# Side-chain swaps in a nanobody against a Flavobacterium TfoX domain

An exposed methionine, greasy among polar and acidic neighbors, marks a mostly helical site on the TfoX N-terminal domain-containing protein from Flavobacterium. All structures and binding outcomes here are computed predictions, with no assay behind them.

Target sequence: MPYNELLSLRIEKILIEMNVDFKQKKMFGGNTFMVNDKMCFGIMQEEIMLRVMDEFYETLLEENHVKPMDFTKKIIKGFLFIEKEAFKTDNQLLRWINYGLDFSERGILKHKKKK

Starting nanobody: QVQLQESGGGLVQAGGSLRLSCAASGRTFRRLVMGWYRQAPGKEREFVATINPLGSTDYADSVKGRFTISRDNAKNTVYLQMNSLKPEDTAVYYCAAARYYNVALSTRDPSKYKYWGQGTQVTVSS

Predicted starting complex, target first:
């Protein structure tokens, strides 16, 4: 299994409860949640891939079970992996989801364009 | 933008009950952490209770067991049921709201709340 489907269902249920419009997009081995046409969070195996505003990035990296995203040989500031120990409860999971939703509202995708 | 309006305050004798309501404007109510704070004359604003988008609650020790926070997402309204009221509960009660980011692990810090109502007076006589 390339990603934990039960974790995906946990995230989906929370977004529905919050009345958030989202789309799910399968990508290389994982499942991502698109909000406001932005990738905000996703699931790779047992971990959450999370997009956060730059102002939170360094502070969140100091937390246990938070890692930078580096498997592409390029580190894109603002992307984190969250280990499952940091979202055992739905309240913990909601916290991470809220960082991604904040990005969906305030984030700018300028670095996706080569110009 | 979210606008908040409290109601239900008043004068009550010790041991009595009151129910406060806070109506919120806007389409994002379901995403908000809602809270109640209170401020007595000459004191700093004090945390009373919060409720998150999933319905999980937290209470100040001084009100636990006597006060109940609840929310009605269909009416964009949060409530504070206050039972067994004491004179020390006398204060202006403020409704507050925050987006859940930044307050998920601690909802007690008033500086995390961006939206505030104007307050409603609760007076508990002995």
């Amino acid at each position: 299994m390339p990603y934990n489907e039960l974790l995906s269902l946990r995230i989906e249920k929370i977004l529905i409860e919050m009345n958030v419009d989202f789309k799910q997009k399968k990508m290389f081995g994982g499942n991502t949640f698109m909000v406001n046409d932005k990738m905000c969070f996703g699931i790779m195996q047992e971990e959450i891939m999370l997009r956060v505003m730059d102002e939170f990035y360094e502070t969140l990296l100091e937390e246990n079970h938070v890692k930078p995203m580096d498997f592409t040989k390029k580190i894109i500031k603002g992307f984190l992996f969250i280990e499952k120990e940091a979202f055992k409860t739905d309240n913990q999971l909601l916290r991470w989801i809220n960082y991604g939703l904040d990005f969906s509202e305030r984030g700018i995708l300028k670095h996706k364009k080569k110009k | 933008q979210v606008q908040l309006q409290e109601s239900g305050g008043g004068l009550v004798q010790a041991g009595g009950s009151l129910r406060l309501s806070c109506a919120a404007s806007g389409r994002t109510f379901r995403r908000l952490v809602m809270g109640w704070y209170r401020q007595a004359p000459g004191k700093e604003r004090e945390f009373v209770a919060t409720i998150n988008p999933l319905g999980s609650t937290d209470y100040a020790d001084s009100v636990k067991g006597r006060f109940t926070i609840s929310r009605d997402n269909a009416k964009n309204t949060v409530y504070l049921q206050m039972n067994s009221l004491k004179p020390e509960d006398t204060a202006v009660y403020y409704c507050a709201a925050a987006r859940y980011y930044n307050v998920a692990l601690s909802t007690r810090d008033p500086s995390k709340y961006k939206y505030w109502g104007q307050g409603t007076q609760v007076t508990v006589s002995s």

Residues are numbered sequentially along each chain, not by an antibody scheme. Every swap lies in one of the nanobody's binding loops (CDR1 to CDR3), and each design is compared with the parent sequence, the best so far.

## Arginine 30 to lysine

Q: Can lysine stand in for arginine 30 in CDR1?

A: Predicted affinity falls sharply. Arg30 hydrogen-bonds to the backbone of target Glu17 and rests against target Met18 and Asn19, whereas the lysine design has no reliable modelled placement. Positive charge alone seems insufficient.

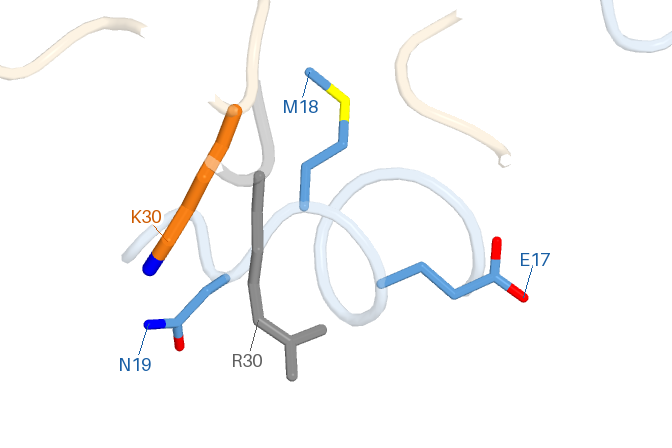
Arginine 30 to lysine near target Glu17, Met18 and Asn19, with the old side chain gray, the new orange and the target blue. In every panel, a dashed line is a polar contact in that particular model; the text counts only contacts that most of the models share.

## Asparagine 102 to leucine

Q: What follows from a hydrophobic leucine at CDR3 position 102?

A: The swap is computed to be favorable, and Leu102 joins the parent sequence. Neither side chain touches the target steadily, so contacts do not explain the gain.

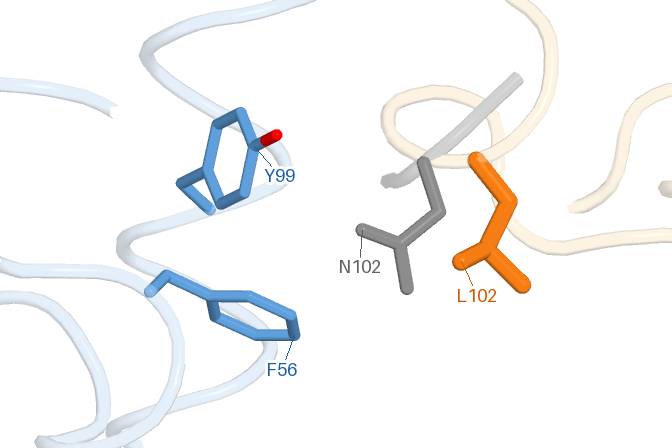
Asparagine 102 to leucine, with target Phe56 and Tyr99.

## Serine 56 to aspartate

Q: How does aspartate fare in place of serine 56 in CDR2?

A: It is strongly disfavored by the calculation. Both residues hydrogen-bond to target Asn91, so the cost may lie in bringing a negative charge toward a surface that includes target Asp90.

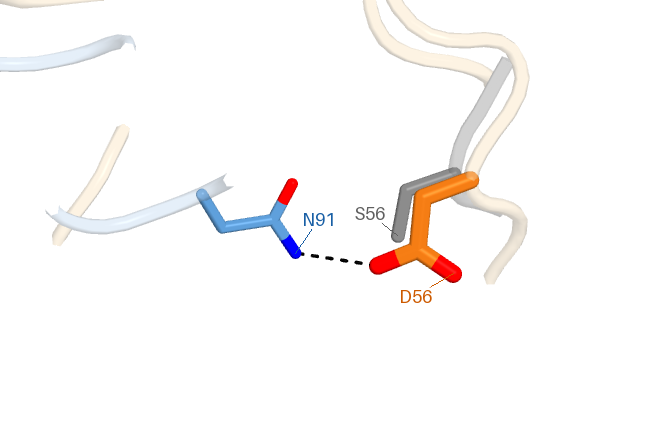
Serine 56 to aspartate, with target Asn91.

## Arginine 99 to phenylalanine

Q: What if an aromatic ring replaces arginine 99 in CDR3?

A: Predicted affinity falls. Arg99 forms salt bridges with target Asp102 and Glu105 and hydrogen-bonds to target Asn98. Phenylalanine makes no lasting contact, and binder Tyr100 loses its backbone bond to that asparagine. This acidic patch appears to prefer a positive partner.

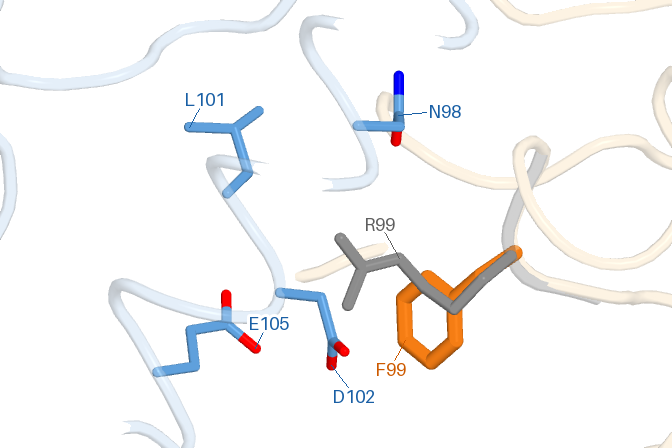
Arginine 99 to phenylalanine, with target Asn98, Asp102 and Glu105.

## Serine 56 to glutamine

Q: Does a neutral amide suit position 56?

A: The swap is predicted to be very harmful. Serine bonds to target Asn91, but the glutamine design cannot be docked with confidence. Together with the aspartate result, this suggests that small size matters here.

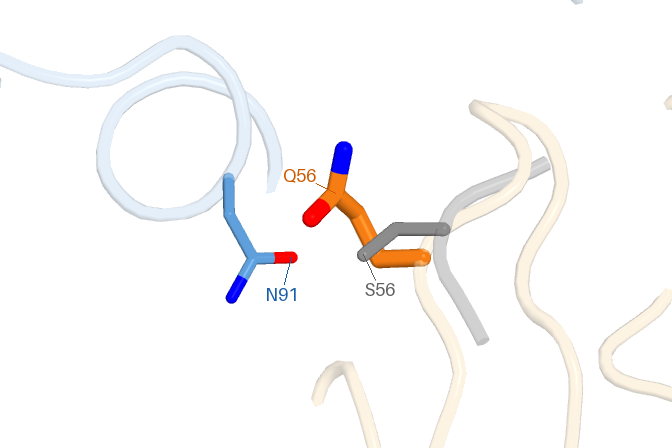
Serine 56 to glutamine, with target Asn91.

## Arginine 31 to leucine

Q: What happens when arginine 31 in CDR1 becomes leucine?

A: Predicted affinity falls steeply. Arg31 lies against target Met18 and pairs with target Glu105. Leucine instead touches target Leu101 and bonds through its backbone to target Asn98, while binder Arg99 loses a bond to that asparagine. The new contacts apparently cannot repay the lost salt bridge and packing.

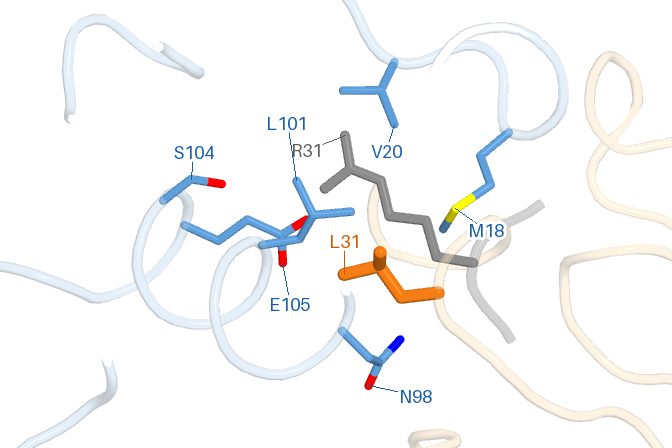
Arginine 31 to leucine, with target Met18, Asn98, Leu101 and Glu105.

## Leucine 54 to isoleucine and arginine 99 to asparagine

Q: How do isoleucine in CDR2 and asparagine in CDR3 fare together?

A: The pair is computed to be unfavorable. Ile54 keeps leucine's contacts with target Ile14, Asp90 and Leu94 and adds Glu17. On the binder, Asn99 loses arginine's salt bridges and hydrogen bonds, and Ser56 releases target Asn91. Losing arginine is a plausible cause, though neither swap is tested alone.

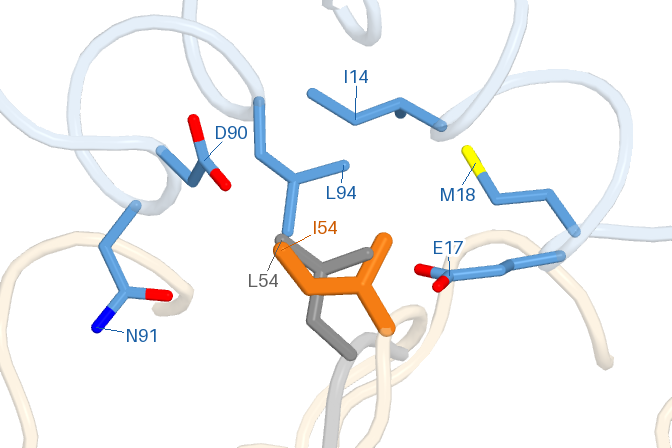
Leucine 54 to isoleucine, with target Ile14, Glu17, Asp90 and Leu94.

## Leucine 105 to tyrosine

Q: What does tyrosine do at CDR3 position 105?

A: The calculation strongly disfavors it. Tyrosine keeps leucine's packing against target Arg95 and adds a hydrogen bond to it, while binder Tyr100 gains contact with target Asn91. These gains leave the result unexplained.

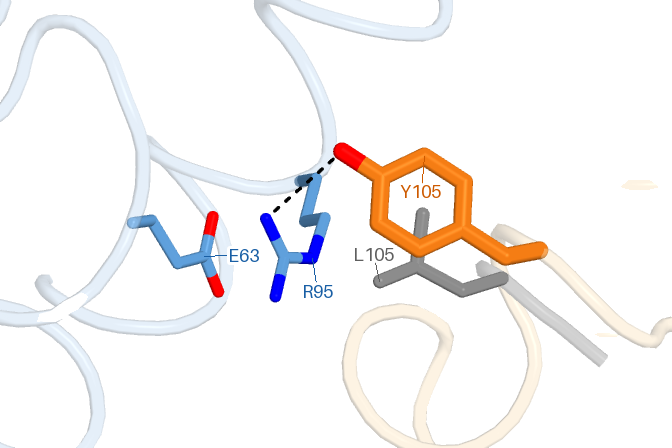
Leucine 105 to tyrosine, with target Glu63 and Arg95.

## Leucine 54 to methionine

Q: Can methionine take over from leucine 54?

A: Predicted affinity falls a long way. Leu54 nestles against target Ile14, Asp90 and Leu94, and no dependable complex emerges with methionine. A compact, branched side chain may fit better than a long, flexible one.

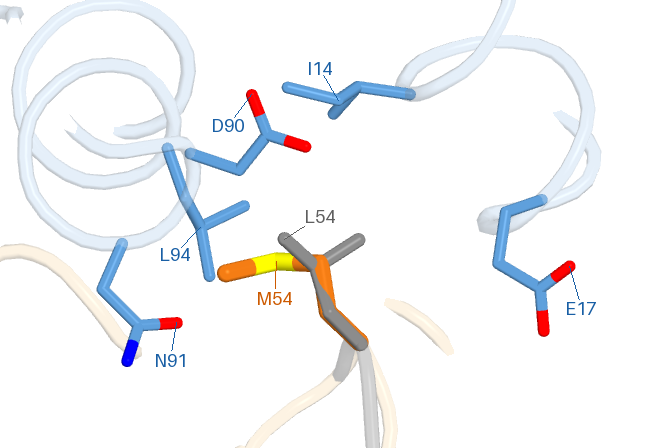
Leucine 54 to methionine, overlaid on the parent's pose, with target Ile14, Asp90 and Leu94.

## Proline 53 to tryptophan and leucine 54 to tyrosine

Q: What comes of two adjacent aromatic residues in CDR2?

A: They are predicted to be very harmful. Pro53 and Leu54 cover the target's hydrophobic patch of Ile14, Met18 and Leu94, while the new design has no convincing placement. The rings are probably too bulky, although their separate effects are unknown.

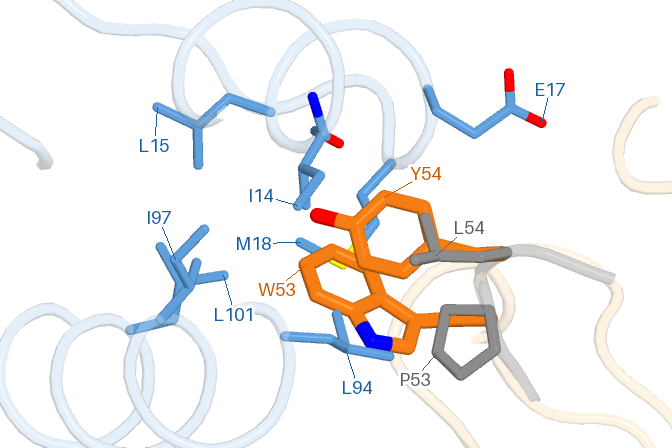
Proline 53 to tryptophan and leucine 54 to tyrosine, overlaid on the parent's pose, with target Ile14, Met18 and Leu94.

## Arginine 30 to proline and glycine 55 to serine

Q: How does the design respond to proline in CDR1 plus serine in CDR2?

A: Predicted affinity rises, and both swaps carry forward. Pro30 still touches target Met18 and Asn19 but gives up the bond to Glu17. Position 55 has no steady contact before or after. Either swap might stiffen its loop, and neither can take sole credit.

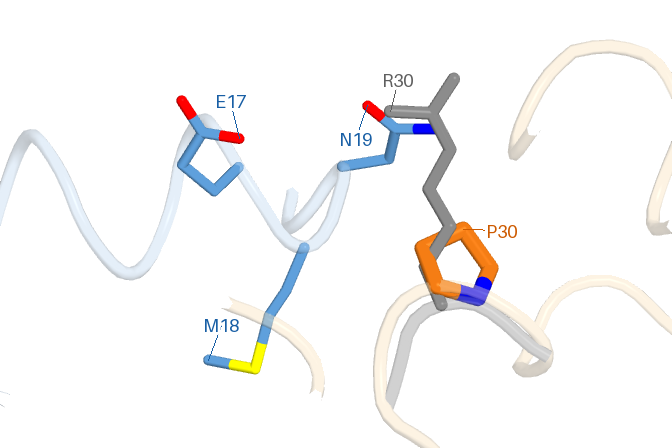
Arginine 30 to proline, with target Glu17, Met18 and Asn19.

## Tyrosine 101 to arginine and alanine 104 to leucine

Q: What is the effect of adding this charge and bulk to CDR3?

A: The combination is computed to be highly unfavorable. Tyr101 spans target Phe56, Asn98, Tyr99 and Asp102. Arginine retains only the aspartate, now as a salt bridge, and sits near the like-charged target Arg106. Leu104 loses alanine's contact with target Arg95, so both swaps may contribute.

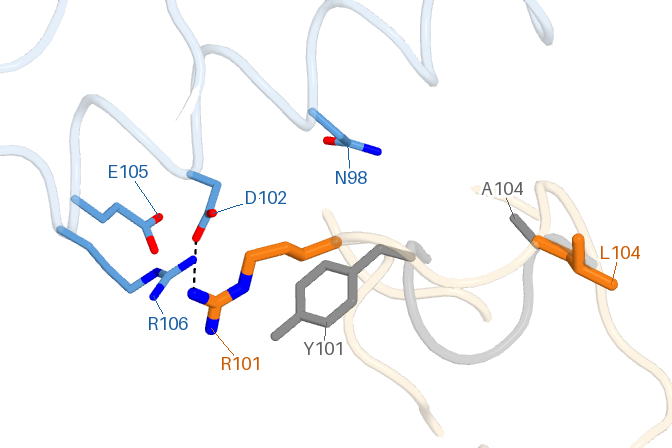
Tyrosine 101 to arginine and alanine 104 to leucine, with the parent overlaid on the new pose near target Asn98, Asp102 and Arg106.

## Leucine 54 to methionine and tyrosine 101 to threonine

Q: How does methionine 54 fare alongside threonine 101?

A: Predicted affinity falls sharply. The parent's leucine meets target Ile14 and Leu94 and its tyrosine meets target Phe56 and Tyr99, but this design's position is too uncertain to assign contacts. Methionine alone is already strongly disfavored, leaving threonine's share unclear.

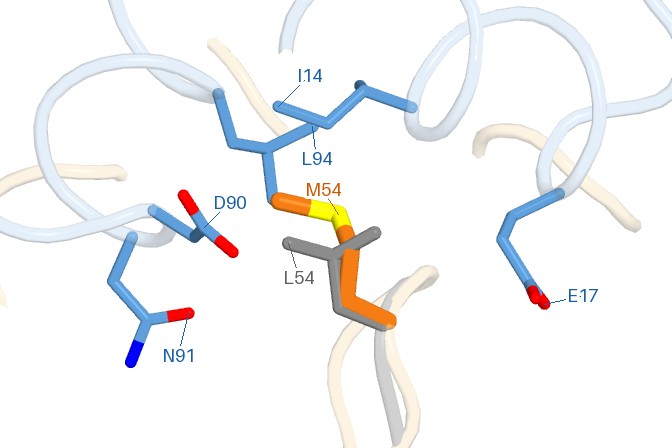
Leucine 54 to methionine, overlaid on the parent's pose, with target Ile14, Glu17 and Leu94.

## Proline 30 to valine

Q: Is valine interchangeable with proline 30?

A: The swap is predicted to be very harmful. Valine keeps target Met18 but loses Asn19, and binder Arg99 and Tyr100 lose their hydrogen bonds to target Asn98. Proline's ring may set a loop shape that helps seat the whole binder.

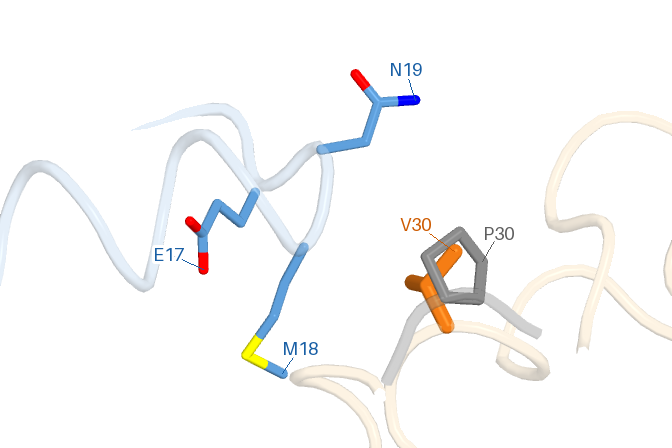
Proline 30 to valine, with target Glu17, Met18 and Asn19.

## Proline 53 to leucine

Q: What if leucine replaces proline 53 in CDR2?

A: It is heavily disfavored by the calculation. Proline sits against target Met18 and Leu94, and the leucine design finds no trustworthy binding arrangement. As with tryptophan, extra bulk or lost backbone rigidity could be responsible.

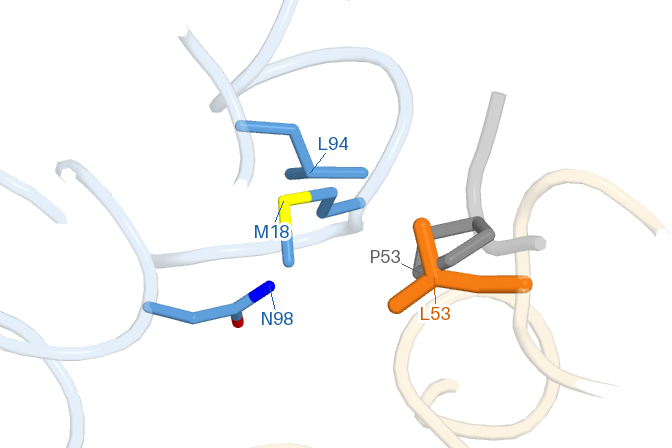
Proline 53 to leucine, overlaid on nothing but target Met18, Leu94 and Asn98.

## Tyrosine 101 to histidine

Q: How does histidine compare with tyrosine 101 in CDR3?

A: The swap is predicted to be helpful and is kept. Histidine preserves the packing against target Phe56, Asn98, Tyr99 and Asp102 and the hydrogen bond to that aspartate. Binder Leu102 now reaches target Phe56, although backbone-mediated bonds between CDR3 and target Asn98 disappear. The smaller ring may let the loop settle differently.

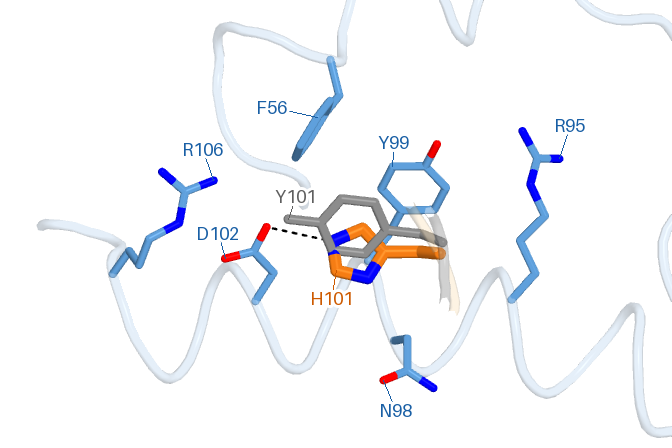
Tyrosine 101 to histidine, with target Phe56, Asn98, Tyr99 and Asp102.

## What this target wants

The best design combines arginine 30 to proline, glycine 55 to serine, tyrosine 101 to histidine and asparagine 102 to leucine. The calculation favors it far above the start and models its interface confidently.

Final nanobody: QVQLQESGGGLVQAGGSLRLSCAASGRTFPRLVMGWYRQAPGKEREFVATINPLSSTDYADSVKGRFTISRDNAKNTVYLQMNSLKPEDTAVYYCAAARYHLVALSTRDPSKYKYWGQGTQVTVSS

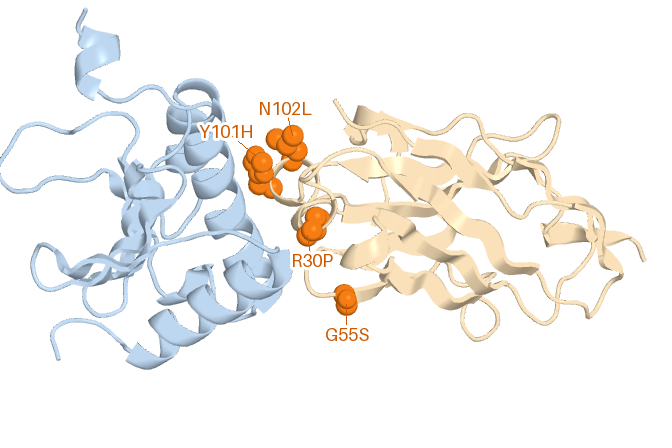
The final complex, with the target pale blue, the binder pale orange and the changed side chains as orange spheres.

The predictions favor compact nonpolar side chains, binder Pro30, Pro53 and Leu54, over the target's Ile14, Met18 and Leu94. They favor positive Arg31 and Arg99 facing target Glu105, and a small, neutral Ser56 bonding to target Asn91. In CDR3 they favor a hydrogen-bonding ring at position 101 and leucine at 102 beside target Phe56, with Leu105 against target Arg95.

On the binder, they argue against removing either of those arginines, enlarging positions 53, 54 or 56, putting lysine or valine at 30, or placing tyrosine at 105. An added hydrogen bond or salt bridge does not by itself raise predicted affinity.